The target is a TlpA family protein disulfide reductase from Ilumatobacter sp.

Target sequence: MAGNALTIDAAAQGPTMVVFLAHSCPHCNAEIPVLIDWMASGGLPEGLQIMGVPTAVSRNAVNYPPDEWLAGRGWPWPVLVDESSGDGGAGTAAEAFGATAWPYLVIIGADGLVKVRATGEQTIDELTQLVSAALGT

Starting nanobody, numbered sequentially along its chain: QVKLQESGGGLVQPGGSLRLSCASSVPISNRFDMGWYRQAPGKQRELVAGIDIYGNTNYADSVKGRFTISRDDAKNTVFLQMNSLTTEDTAVYYCNANEKKWYGFTEYWGQGTQVTVSS

Every structure and binding effect described here is a computed prediction, and none has been measured.

## Candidate 1

Problem: Does Trp102→Asn in CDR3 strengthen the binder's hold on the target?

Solution: No, predicted binding gets weaker. The binder's tryptophan rests against target residues including Ala94, Ala99 and the target's own Trp102. Asparagine yields no reliable pose, probably because a small polar group covers this greasy patch poorly.

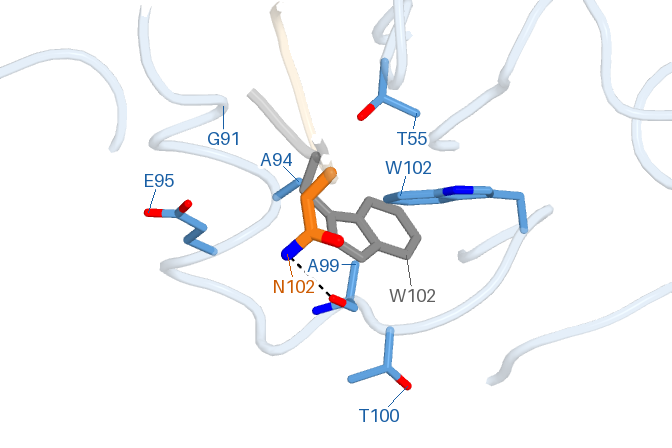
Trp102→Asn near target Ala94, Ala99 and Trp102, with the old side chain gray, the new one orange and target residues blue. These views use one predicted model apiece and draw its polar contacts as dashes; only those that persist from model to model count as bonds in the text.

## Candidate 2

Problem: Briefly: Trp102→Phe and binding?

Solution: Predicted binding improves, making this the running best. Phenylalanine lies against target Thr100, Ala101 and Trp102, though the backbone hydrogen bond to target Thr55 goes. The smaller aromatic ring may fit more easily, but the contacts alone do not explain the gain.

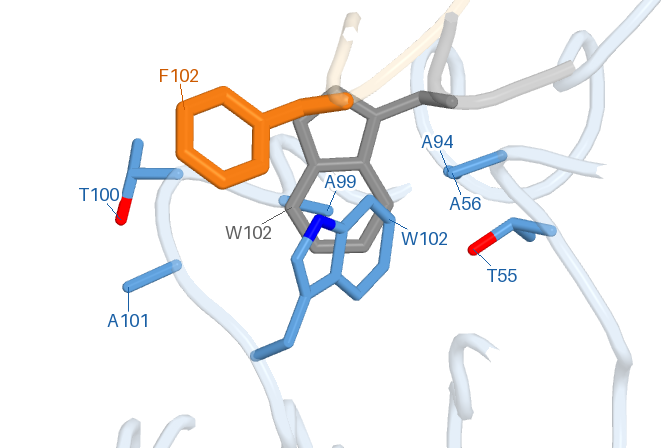
Trp102→Phe beside target Thr100, Ala101 and Trp102.

## Candidate 3

Problem: Is complex formation favoured or disfavoured by Gly35→Val in CDR1?

Solution: Strongly disfavoured, the prediction says. Glycine just grazes target Asn60, and valine leaves no dependable pose. Having no side chain, glycine probably makes room for that asparagine.

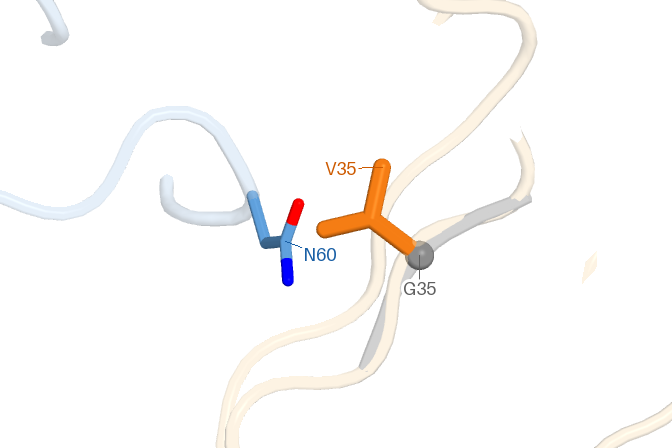
Gly35→Val overlaid on the earlier pose, beside target Asn60.

## Candidate 4

Problem: Gly50→Leu in CDR2: keep or toss, binding-wise?

Solution: Toss; predicted binding worsens sharply. This glycine also brushes target Asn60, and with leucine the complex cannot be modelled confidently. Added bulk may crowd the same space.

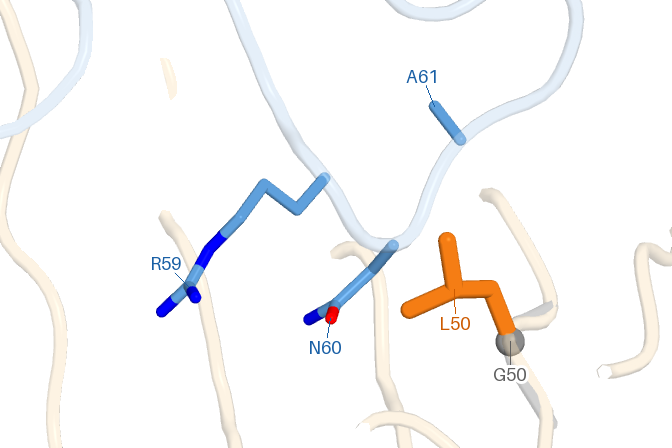
Gly50→Leu overlaid on the earlier pose, near target Arg59, Asn60 and Ala61.

## Candidate 5

Problem: Does Asp52→Asn in CDR2 weaken or strengthen the binder's grip?

Solution: It greatly weakens the predicted grip. Aspartate sits against target Ala61, whereas asparagine gives no trustworthy pose. The two are similar in size, and that contact does not explain the loss.

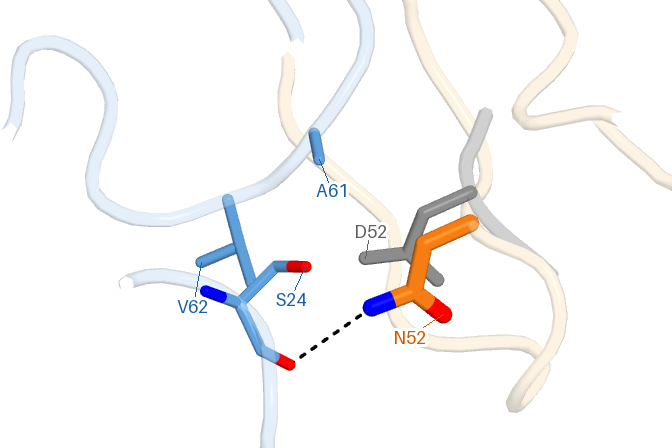
Asp52→Asn near target Ser24, Ala61 and Val62.

## Candidate 6

Problem: Does Asn98→Trp in CDR3 strengthen the binder's hold?

Solution: Yes, predicted binding strengthens, and this becomes the running best. Asparagine hydrogen-bonds to target Ser58. Tryptophan instead bonds to the backbone of target Val57 and spreads over Val57, Ser58 and Arg59, so it probably helps by covering more of this loop while still offering a hydrogen bond donor. Binder Glu107 also regains a salt bridge with target Arg59, while binder Lys100 loses its bond to target Ser24.

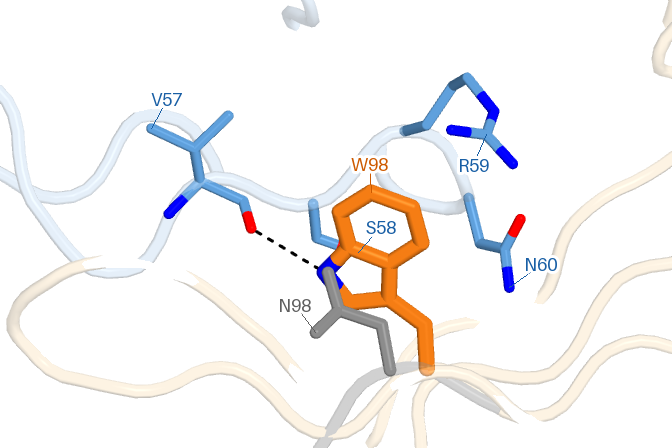
Asn98→Trp against target Val57, Ser58 and Arg59.

## Candidate 7

Problem: Briefly: Trp98→Asn, Lys100→Ala and Phe102→Asn together in CDR3, and binding?

Solution: Predicted binding is badly impaired. The pose shifts, and Asn98 offers only a hydrogen bond to target Ser58. Position 100, which lay along target Ala56 to Ser58, now just skims Ala56. Position 102, modelled against target Ala94, Ala99 and Trp102 in the running best, leaves that patch. Losing both rings is a plausible cause, though no replacement is isolated.

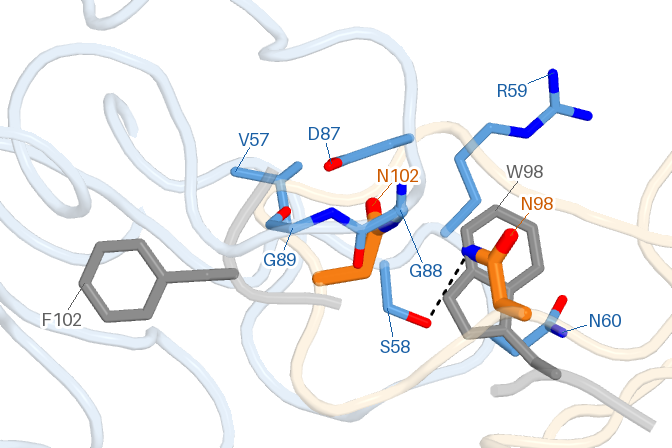
Phe102→Asn and Trp98→Asn, with target Val57 to Asn60 and Asp87 to Gly89.

## Candidate 8

Problem: Do Asn96→Asp, Phe102→Leu and Tyr103→Leu together in CDR3 favour or disfavour complex formation?

Solution: They heavily disfavour it in the model, and no reliable pose emerges. Previously Asn96 hydrogen-bonds to target Asn60, Phe102 covers the greasy patch, and Tyr103 leans on target Gly91 and Glu95. Aspartate's side chain cannot donate a hydrogen bond and leucine lacks a flat ring, but the blame cannot be divided.

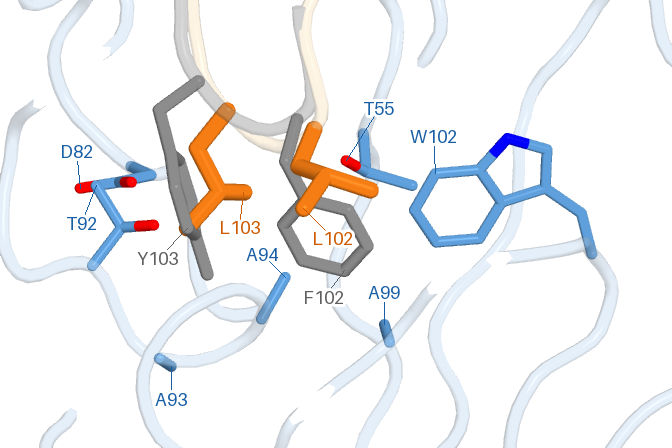
Phe102→Leu and Tyr103→Leu near target Thr55, Ala94, Ala99 and Trp102.

## Candidate 9

Problem: Asp52→Ser: keep or toss, binding-wise?

Solution: Either; predicted binding is about the same, so the running best stands. Serine makes lighter contact with target Ala61 than aspartate does. Meanwhile binder Asn56 gains a hydrogen bond to the target's Ser24 backbone, and binder Asn58 moves its bond from the backbone of target Asn60 to that of Val62. These shifts may offset one another, and the negative charge appears dispensable.

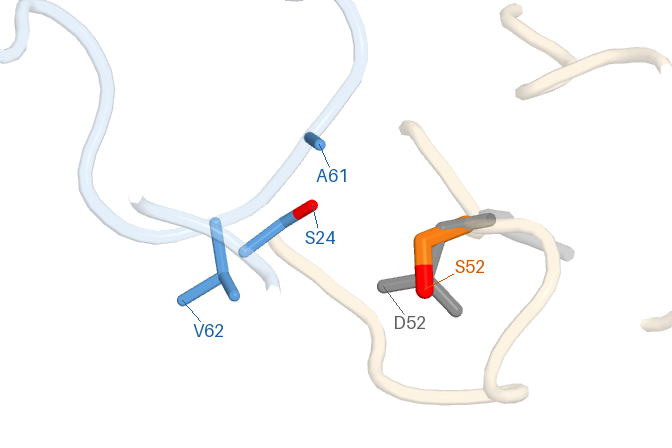
Asp52→Ser near target Ser24, Ala61 and Val62.

## Candidate 10

Problem: Would Asp33→Leu in CDR1 weaken or strengthen the grip?

Solution: It is predicted to weaken it considerably. Aspartate hydrogen-bonds to target Ser58 and, through its backbone, to target Asn60. Leucine's side chain cannot hydrogen-bond, which may be why no convincing pose is found.

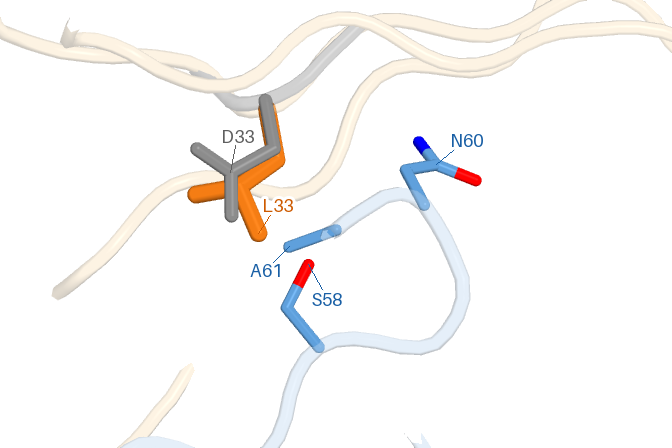
Asp33→Leu overlaid on the earlier pose, near target Ser58, Asn60 and Ala61.

## Candidate 11

Problem: Does Gly35→Glu strengthen the binder's hold?

Solution: No, predicted binding gets much weaker. Glycine's light touch on target Asn60 gives way to an uncertain pose. Since charged glutamate fares like nonpolar valine, lack of room is the likelier explanation.

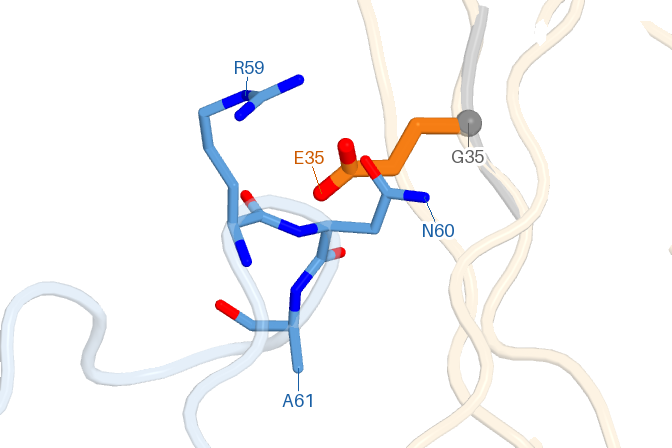
Gly35→Glu overlaid on the earlier pose, near target Arg59, Asn60 and Ala61.

## Candidate 12

Problem: Briefly: Asp33→Ile and binding?

Solution: Predicted binding is severely impaired. Like leucine, isoleucine cannot replace aspartate's bond to target Ser58, and no dependable pose results. Both outcomes suggest that this spot needs a polar partner.

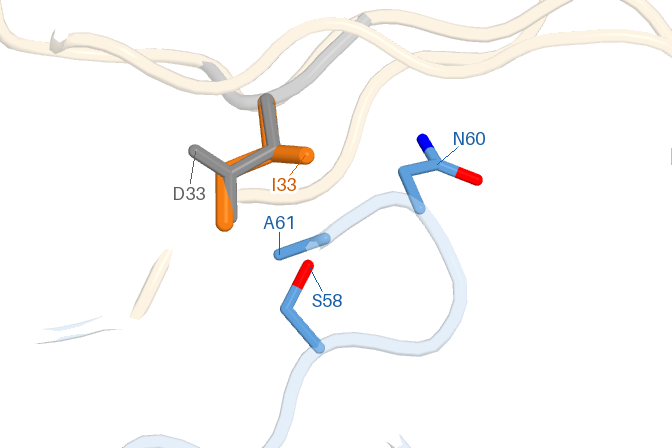
Asp33→Ile overlaid on the earlier pose, near target Ser58, Asn60 and Ala61.

## Candidate 13

Problem: Is complex formation favoured or disfavoured by Asp52→Met?

Solution: It is predicted to be strongly disfavoured. Aspartate fits against target Ala61, but the longer methionine cannot be placed with confidence. Crowding could contribute, although size alone cannot explain a position that accepts aspartate and serine yet rejects asparagine.

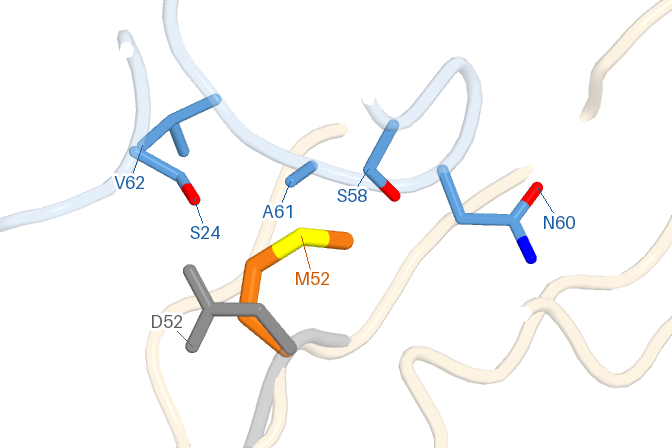
Asp52→Met overlaid on the earlier pose, near target Asn60, Ala61 and Val62.

## Candidate 14

Problem: Phe102→Ser: keep or toss, binding-wise?

Solution: Toss; predicted binding worsens. Serine makes a backbone hydrogen bond to target Thr55 but gives up the ring's contact with target Ala94, Ala99 and Trp102. Binder Tyr37, in the framework, newly meets target Arg59. As with asparagine at 102, the lost nonpolar surface probably matters most.

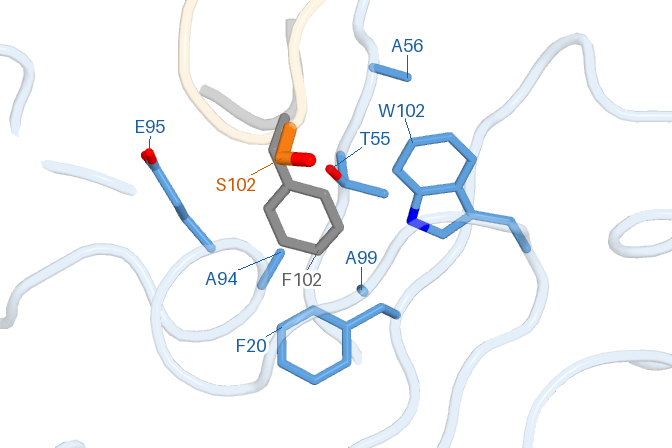
Phe102→Ser near target Thr55, Ala94, Ala99 and Trp102.

## Candidate 15

Problem: Does Gly50→Asn weaken or strengthen the grip?

Solution: It weakens the predicted grip markedly. Glycine sits lightly against target Asn60, while asparagine, like leucine, produces no trustworthy pose. Polarity does not help, again suggesting a shortage of space.

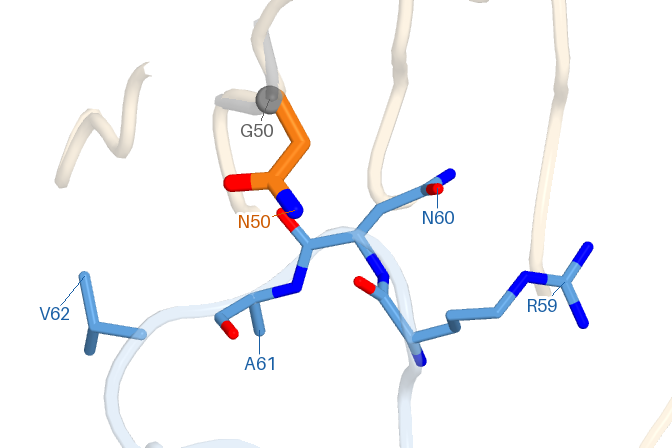
Gly50→Asn overlaid on the earlier pose, near target Arg59 to Val62.

## Candidate 16

Problem: Do Asp52→Ser, Lys100→Ala and Tyr103→Arg together strengthen the binder's hold?

Solution: Yes, predicted binding strengthens greatly, and all three enter the running best. Tyrosine only rests on target Gly91 and Glu95, whereas arginine keeps the Gly91 contact and forms salt bridges with target Asp87 and Glu95. Ala100 retains just the target Ala56 contact, and Ser52 grazes target Ser24 and Ala61. Binder Asn56 again bonds to the target's Ser24 backbone.

Pairing a positive charge with this acidic patch is an attractive explanation, since Asp52→Ser alone changes little. Still, the contributions of arginine and alanine are not separated.

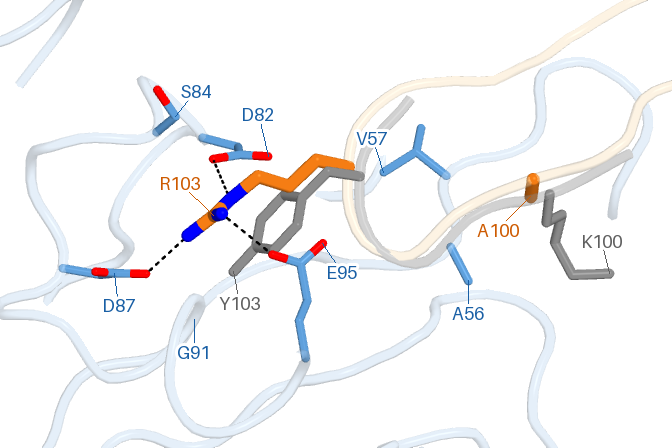
Tyr103→Arg and Lys100→Ala, with target Ala56, Asp87, Gly91 and Glu95.

## Candidate 17

Problem: Briefly: Trp98→Asn, Phe102→Ser and Arg103→Tyr together, and binding?

Solution: Predicted binding drops steeply. Asn98 bonds to target Ser58 but loses the ring's coverage of the loop. Phe102 nestles among target Phe20, Gly91, Ala94, Glu95 and Trp102 in the running best, while serine makes no consistent contact. Tyr103 settles along target Gly91, Ala94, Glu95 and Ala99 without salt bridges. Each loss may contribute.

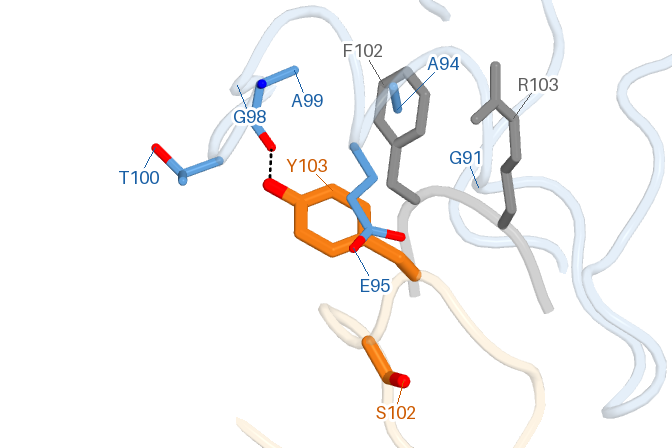
Arg103→Tyr and Phe102→Ser, with the old binder overlaid on the new pose, near target Gly91, Ala94, Glu95 and Ala99.

## Candidate 18

Problem: Is complex formation favoured or disfavoured by Tyr54→Leu and Thr57→Phe in CDR2, together with Arg103→Leu?

Solution: Strongly disfavoured, by prediction. Tyr54 covers target Ser24, Cys25 and Pro26, whereas leucine only skims Pro26. Position 57 stays at the fringe of target Val62. Leu103 loses the salt bridges and merely brushes target Pro54 and Thr55. The losses at 54 and 103 are plausible causes, but neither is tested alone.

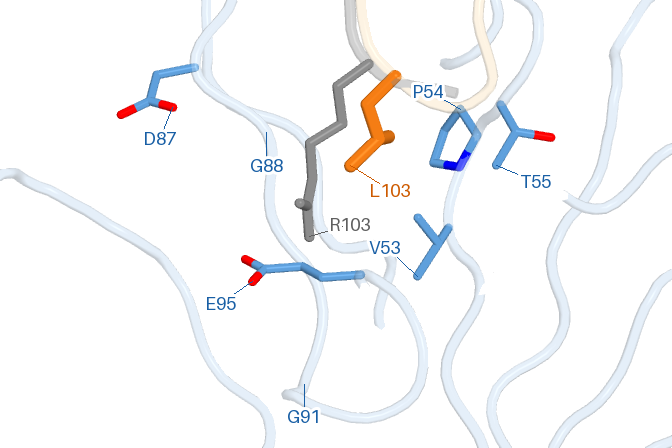
Arg103→Leu, with target Pro54, Thr55, Asp87 and Glu95.

## What the target wants

Candidate 16 is the best overall, with a confidently modelled interface and far better predicted binding than the start. It carries Asp52→Ser, Asn98→Trp, Lys100→Ala, Trp102→Phe and Tyr103→Arg.

Final sequence: QVKLQESGGGLVQPGGSLRLSCASSVPISNRFDMGWYRQAPGKQRELVAGISIYGNTNYADSVKGRFTISRDDAKNTVFLQMNSLTTEDTAVYYCNAWEAKFRGFTEYWGQGTQVTVSS

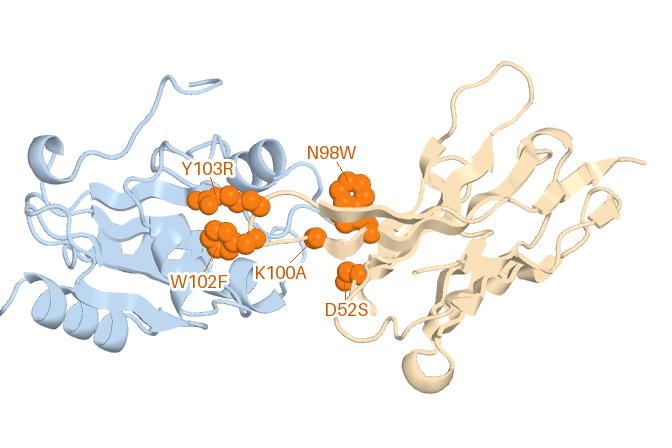
The final complex, with the target pale blue, the binder pale orange and side chains that differ from the start as orange spheres.

The predictions favour a binder that surrounds the target's Ala56 to Val62 loop with polar partners and leaves it room. Binder Asp33 bonds to target Ser58, binder Tyr37, Asn58 and Asn96 bond to target Asn60, and binder Glu107 pairs with target Arg59. Glycine is preferred at binder positions 35 and 50, and serine or aspartate at 52.

They also favour tryptophan at binder position 98 to cover the loop, and phenylalanine at 102 for the nonpolar patch around target Ala94 and Trp102. Arg103 facing target Asp87 and Glu95, Ala100 beside target Ala56, and Tyr54 over target Ser24 to Pro26 belong to the best design, though their support comes from combined replacements.

The predictions argue against added bulk at binder positions 35 and 50, leucine or isoleucine at 33, asparagine or methionine at 52, and small polar side chains at 102.